# Nanobody design against an ArsR family regulator

The starting design was a 119-residue nanobody (VHH) that sat against helices and neighbouring strands of its target, an ArsR family transcriptional regulator from Thermoprotei. All structures and binding effects were computed rather than measured.

Target sequence: MRATWRSLPLHVVILELVEMKGGSLTDRELYESVRAVYDISYTEMLKALMKLELQGKLKVSTAKEGTLIVELLQNK

Starting design: EVQLLESGGGLVQPGGSLRLSCAASGRTSGIMAMAWFRQAPGKERELVSEIESDGSTGYADSVKGRFTISRDNSKNTLYLQMNSLKPEDTAVYYCNAITNLGGKLYDYWGQGTLVTVSS

The two are predicted to dock like this:
């Protein structure tokens, strides 16, 4: 984690974190990473994911019982 | 497809208590998280408390130790117990749910319930 991440908008940090994890990770893994940088709620992270998906920046899908997969989309 | 209806707001003196309820109906099986937000006059809507599908809870620093969120899954009802109320807690309180249906996330809001804390 770079020390300057707290100054960046949440949506930028989310995209960087997903990219750092190889372009895909679970919602719980993402939340753990985001919470290390920002004092935000799971609900707020999910809302940010919704915005990013609507913008075509990432895709959210269901992996298994209550677990989401967050995937970075390449051509944004 | 999810309807949220808040109740329990009202006028209360500083130091008093209120319990808010939010009845969820419709397609509730995919709820990932439920939360209470509030919006005071002239301010942005802010998160007060949340409860996740695994039962984990979170609170804004301003309400920790005073407010308790809970959920009764058998009744699809979210609660907020508000103790030691202060004038700065005056706001419209909104119930919020985020659902996952078919790999898509959906955001639902209730109409809000007014809480006024004043002497």
């Amino acid at each position: 984690m770079r020390a300057t991440w707290r100054s960046l908008p949440l949506h930028v940090v989310i995209l960087e974190l997903v990219e750092m994890k190889g372009g895909s990770l679970t919602d719980r893994e993402l939340y753990e990473s985001v919470r290390a940088v920002y004092d935000i709620s799971y609900t707020e992270m999910l809302k940010a994911l919704m915005k990013l998906e609507l913008q075509g920046k990432l895709k959210v899908s269901t992996a298994k019982e209550g677990t989401l997969i967050v995937e970075l989309l390449q051509n944004k | 497809e999810v309807q949220l209806l808040e109740s329990g707001g009202g006028l209360v003196q500083p130091g008093g208590s209120l319990r808010l309820s939010c009845a969820a109906s419709g397609r509730t099986s995919g709820i990932m998280a439920m939360a209470w937000f509030r919006q005071a006059p002239g301010k942005e809507r802010e998160l007060v408390s949340e409860i996740e599908s695994d039962g984990s809870t979170g609170y804004a620093d301003s309400v920790k130790g005073r407010f308790t969120i809970s959920r009764d899954n058998s009744k699809n009802t979210l609660y907020l117990q508000m103790n030691s109320l202060k004038p700065e807690d005056t706001a419209v309180y909104y119930c919020n749910a985020i659902t996952n249906l078919g790999g898509k996330l959906y955001d639902y809001w209730g109409q809000g319930t007014l809480v006024t804390v004043s002497s």

Numbering is sequential along each chain. The binder's CDR3 covered a largely hydrophobic patch: I98 lay against target T43, L46 and K47, L105 against M50 and V60, and D107 formed a salt bridge with K47. In CDR2, E50 hydrogen-bonded to the backbone of target Y42 and T43, while E52 and D54 paired with target R28. In CDR1, M32 rested on target G66 and L68.

## 1. Position 33

Changing A to V at position 33 increased predicted affinity. Alanine had touched only target Y42, whereas valine also reached T43, suggesting that its branched side chain filled the space beside this helix better. This candidate became the current lead.

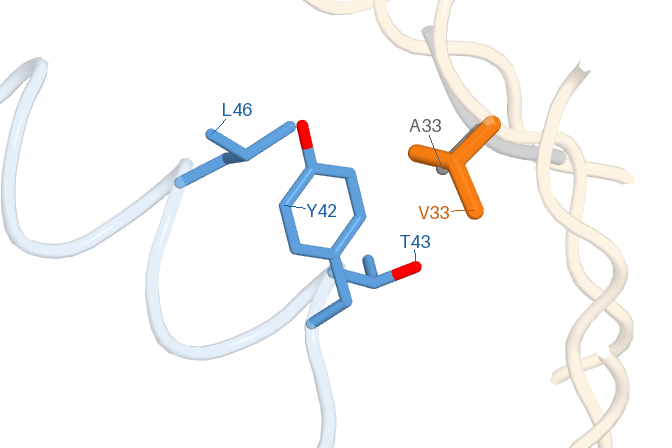
A to V at position 33, with the old side chain gray, the new one orange, and target Y42, T43 and L46 blue. Dashes in these pictures mark polar contacts in a single prediction; the text counts only contacts that most of the models share.

## 2. Position 107

With D to L at position 107, the nanobody was less likely to bind, by the model. Leucine lay against target K47 and M50 but could not form the salt bridge, and K47 also lost its contacts with binder F37, N96 and I98. The lysine probably needed an acidic partner, and aspartate stayed.

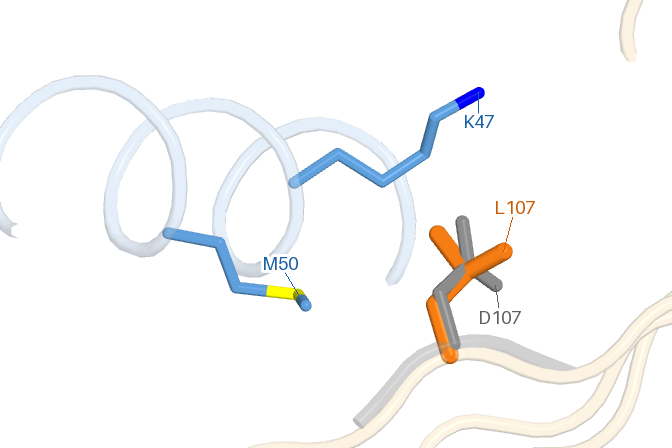
D to L at position 107, beside target K47 and M50.

## 3. Position 56

S to R at position 56 brought a large increase in predicted affinity. This CDR2 serine had made no lasting contact; arginine lay against target R28, and binder L47 gained contact with target S41. Two nearby positive charges would ordinarily repel, so the contacts did not readily explain the gain. The change was carried forward.

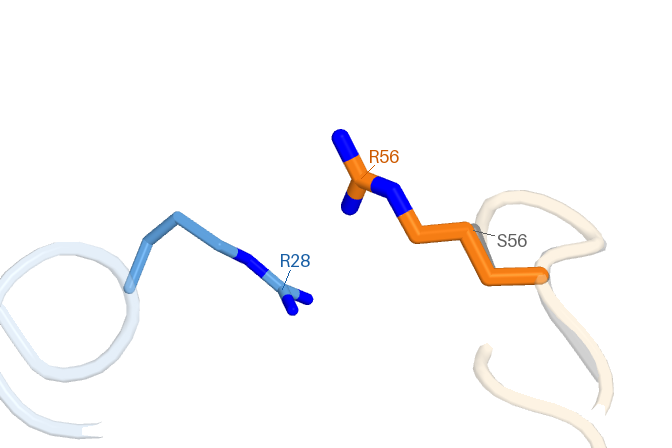
S to R at position 56, beside target R28.

## 4. Positions 54, 99, 100 and 107

This candidate combined D to N at position 54, T to A at 99, N to Y at 100 and D to E at 107, and predicted affinity increased. Y100 traded asparagine's hydrogen bond with target T62 for one to the backbone of V60, and spread its ring across V60, S61, T62 and L68. E107 kept the salt bridge and lay along target K47, though binder F37 and N96 lost touch with that lysine. Positions 54 and 99 made little or no contact before or after.

Broader coverage of the strands was a plausible cause, but this comparison isolated no single change. All four entered the current lead.

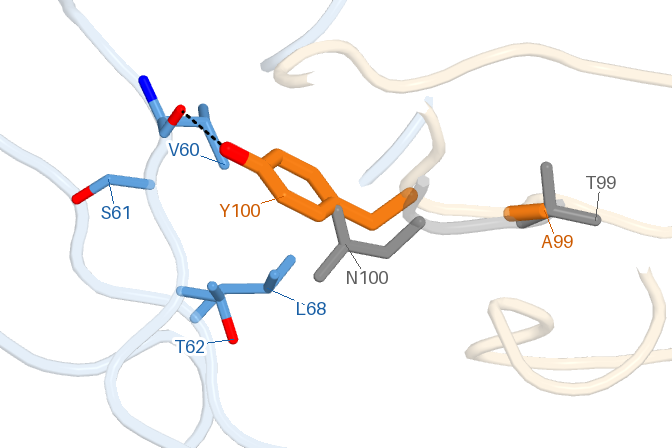
N to Y at position 100 and T to A at 99, with target V60, S61, T62 and L68.

## 5. Positions 32, 52, 56 and 102

Together, M to Y at position 32, E to Q at 52, R to I at 56 and G to R at 102 left predicted affinity about level. Y32 added a hydrogen bond to the backbone of target G66, Q52 stayed against Y42, I56 only grazed R28, and R102 found no partner. The extra bond and the removal of a like-charge pairing brought no net benefit, so the current lead stood.

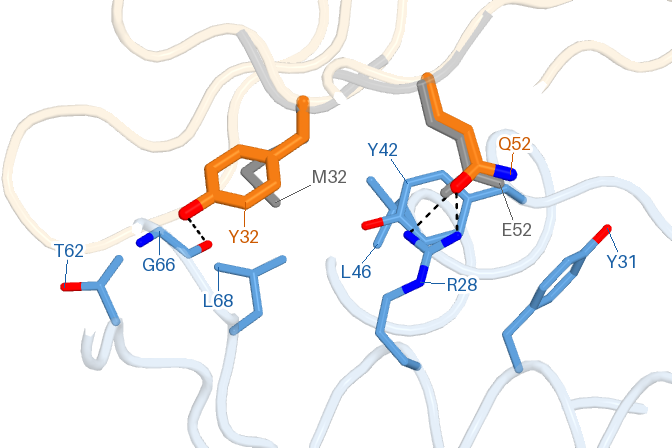
M to Y at position 32 and E to Q at 52, with target R28, Y42, G66 and L68.

## 6. Position 104

After K to R at position 104, the design was about as likely to bind, by the model. Lysine had brushed target E53, and arginine brushed E53 and L54, keeping the same charge at the interface's edge. Lysine was retained.

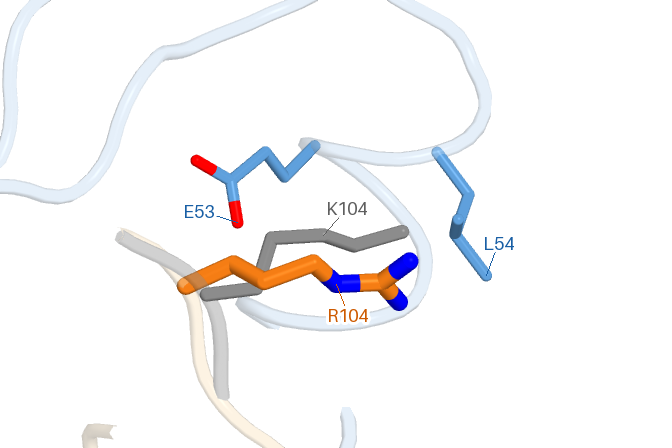
K to R at position 104, near target E53 and L54.

## 7. Position 100

Predicted affinity decreased with Y to G at position 100. Glycine lost the hydrogen bond to target V60 and the ring's broad contact with the strands, leaving only a faint touch on T62. This single change supported a real contribution from the tyrosine, which stayed.

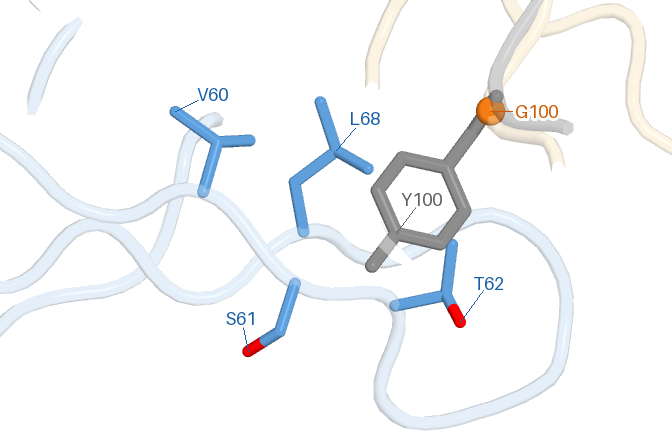
Y to G at position 100, with target V60, S61, T62 and L68.

## 8. Positions 33, 56, 106 and 107

Combining V to A at position 33, R to S at 56, Y to Q at 106 and E to D at 107 made binding less likely, by the model. A33 still touched target Y42, S56 no longer approached R28, and Q106 skimmed M50 as tyrosine had. D107 kept the salt bridge but no longer lay along target K47, which regained binder F37 and N96. The shorter side chains at 33 and 107 may have fitted less snugly, though neither was isolated here. The candidate was dropped.

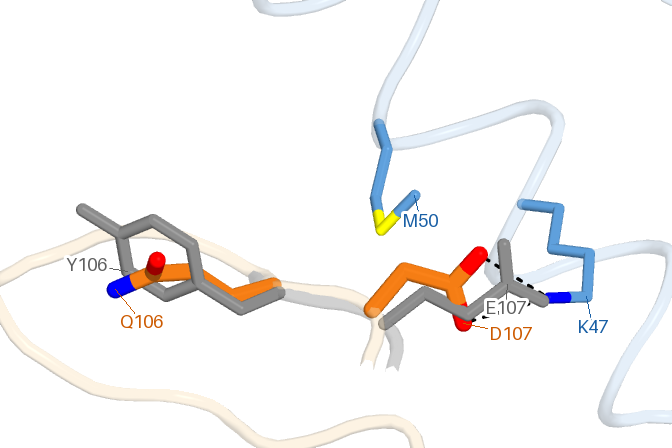
E to D at position 107 and Y to Q at 106, with target K47 and M50.

## 9. Position 52

On its own, E to Q at position 52 made little difference to predicted affinity. Glutamine remained against target Y42 and added a hydrogen bond to R28, while binder R56 exchanged one like-charged neighbour, target R28, for another, R35. A negative charge at 52 seemed dispensable, but the current lead was kept.

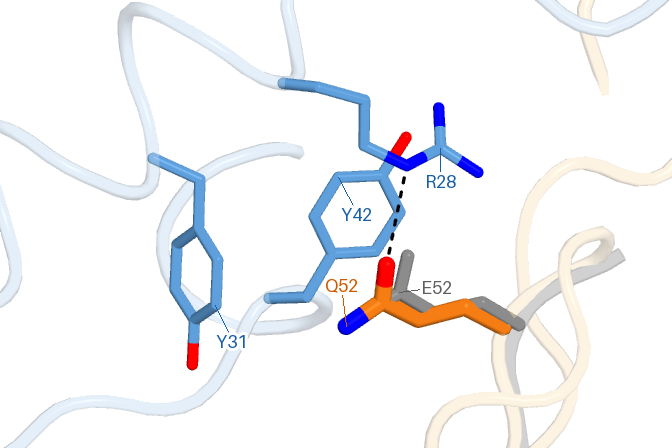
E to Q at position 52, with target R28, Y31 and Y42.

## 10. Positions 53, 104, 105 and 107

S to G at position 53, K to R at 104, L to R at 105 and E to D at 107 together decreased predicted affinity sharply. R105 formed a salt bridge with target E53 but gave up leucine's contact with V60. D107 lost target M50, binder Y100 lost S61 and T62, and the faint contacts at 53 and 104 vanished. A charge on the hydrophobic patch may have disturbed CDR3's fit, although the loss could not be assigned to one change. None was kept.

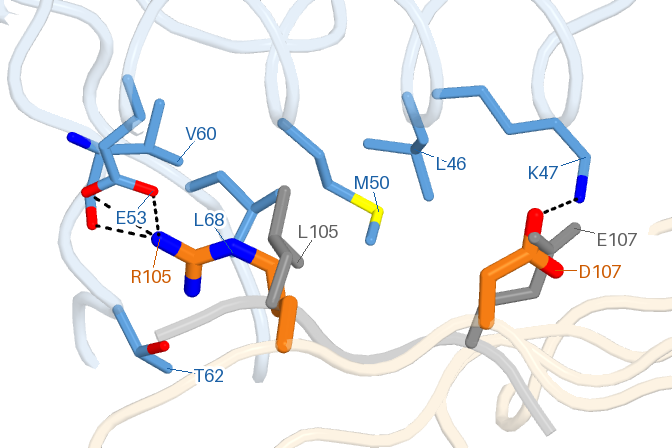
L to R at position 105 and E to D at 107, with target K47, M50, E53 and V60.

## 11. Position 106

Predicted affinity held roughly steady with Y to Q at position 106. Both residues only skimmed target M50, and new contacts from binder L105 to target L46 and L68 gave no evident advantage. Tyrosine remained.

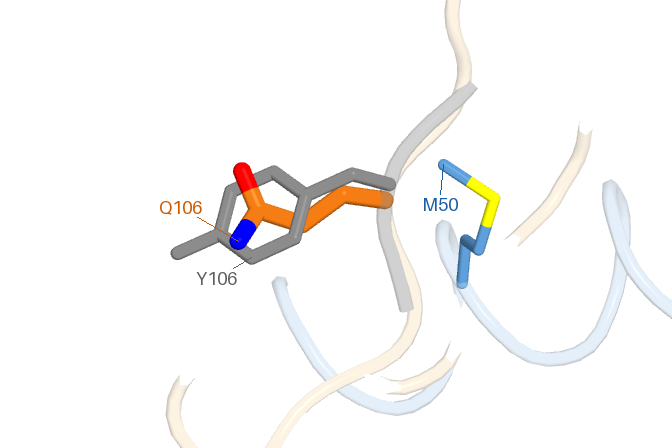
Y to Q at position 106, near target M50.

## 12. Position 105

The candidate with L to I at position 105 was less likely to bind, by the model. Isoleucine kept target M50 and V60 and added L49, so the contacts alone did not explain the decline. Branching nearer the backbone may have suited the site less well. Leucine stayed.

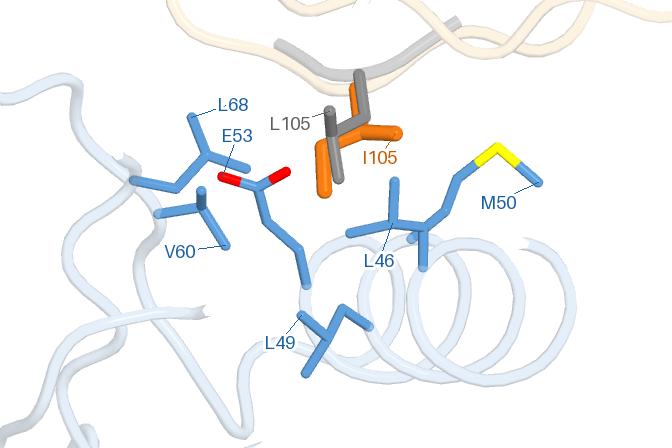
L to I at position 105, with target L49, M50 and V60.

## 13. Position 53

Changing S to A at position 53 left predicted affinity essentially unchanged. Serine's light touch on target G66 disappeared, as did binder M32's contact with that glycine, suggesting that neither mattered much. The change was not adopted.

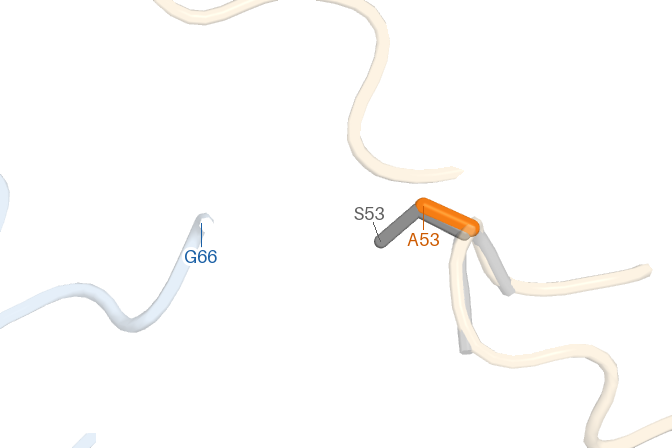
S to A at position 53, near target G66.

## 14. Positions 32, 52, 56 and 106

With M to R at position 32, E to Q at 52, R to I at 56 and Y to Q at 106, binding was about as likely as before, by the model. R32 kept target L68 and hydrogen-bonded to the backbone of G66, while Q52 bonded to R28. I56 had no steady partner, and Q106 stayed marginal. Added hydrogen bonds again brought no net gain, perhaps because they merely replaced bonds to water. The current lead stood.

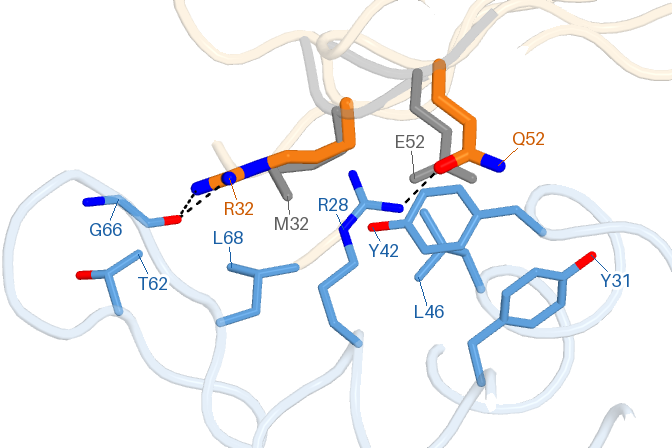
M to R at position 32 and E to Q at 52, with target R28, Y42, G66 and L68.

## 15. Position 106

Y to F at position 106 had no clear effect on predicted affinity. With or without its hydroxyl, the ring only grazed target M50, consistent with a peripheral role. Tyrosine was retained.

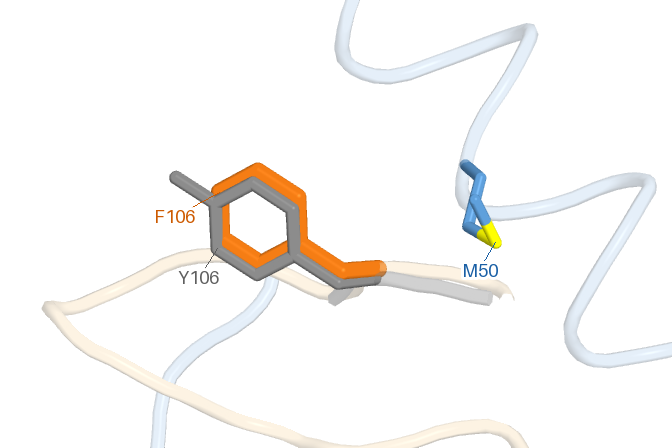
Y to F at position 106, near target M50.

## 16. Position 56

Reverting R to S at position 56 left predicted affinity about the same. Serine removed the positive charge near target R28 and made no lasting contact. Arginine's earlier advantage may have depended on the surrounding sequence, which had since changed, but the contacts did not settle this. Arginine stayed.

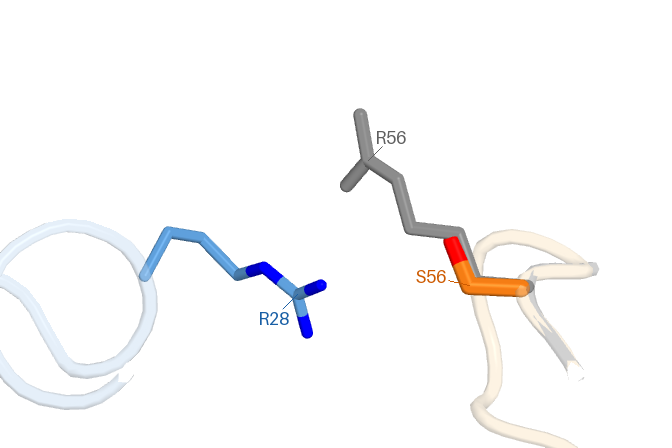
R to S at position 56, near target R28.

## The final design and what the target wants

Candidate 4 was the best overall, with far higher predicted affinity than the start and a confidently modelled interface. It carried V33, N54, R56, A99, Y100 and E107.

Final design: EVQLLESGGGLVQPGGSLRLSCAASGRTSGIMVMAWFRQAPGKERELVSEIESNGRTGYADSVKGRFTISRDNSKNTLYLQMNSLKPEDTAVYYCNAIAYLGGKLYEYWGQGTLVTVSS

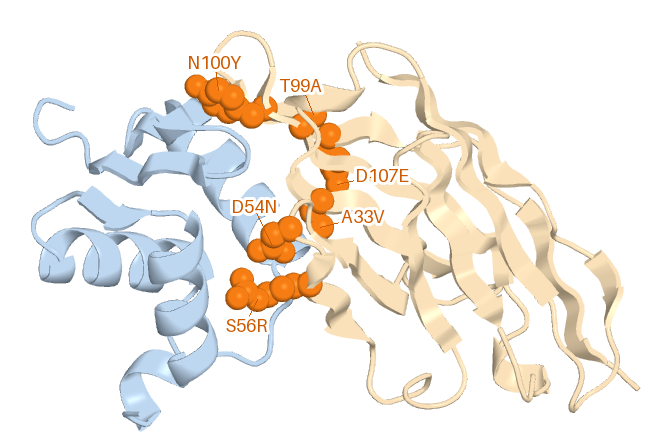
The final complex, with the target pale blue, the binder pale orange and side chains that differ from the start as orange spheres.

The predictions favored a closely fitted CDR3: tyrosine at 100 across the target's strands, leucine at 105 on M50 and V60, and an acidic residue at 107 for K47. They also preferred valine to alanine at 33, beside target Y42. Binder E50 and I98 contacted the target's helix in both the starting and final designs but were never varied.

Binder positions 32, 52, 53, 104 and 106 tolerated substitution, as did 56 in the final background despite its large early gain. The predictions argued against removing the ring at 100, replacing the acid at 107 with leucine, or putting isoleucine, and possibly arginine, at 105. Overall, they favored preserving CDR3's fit over adding polar contacts around it.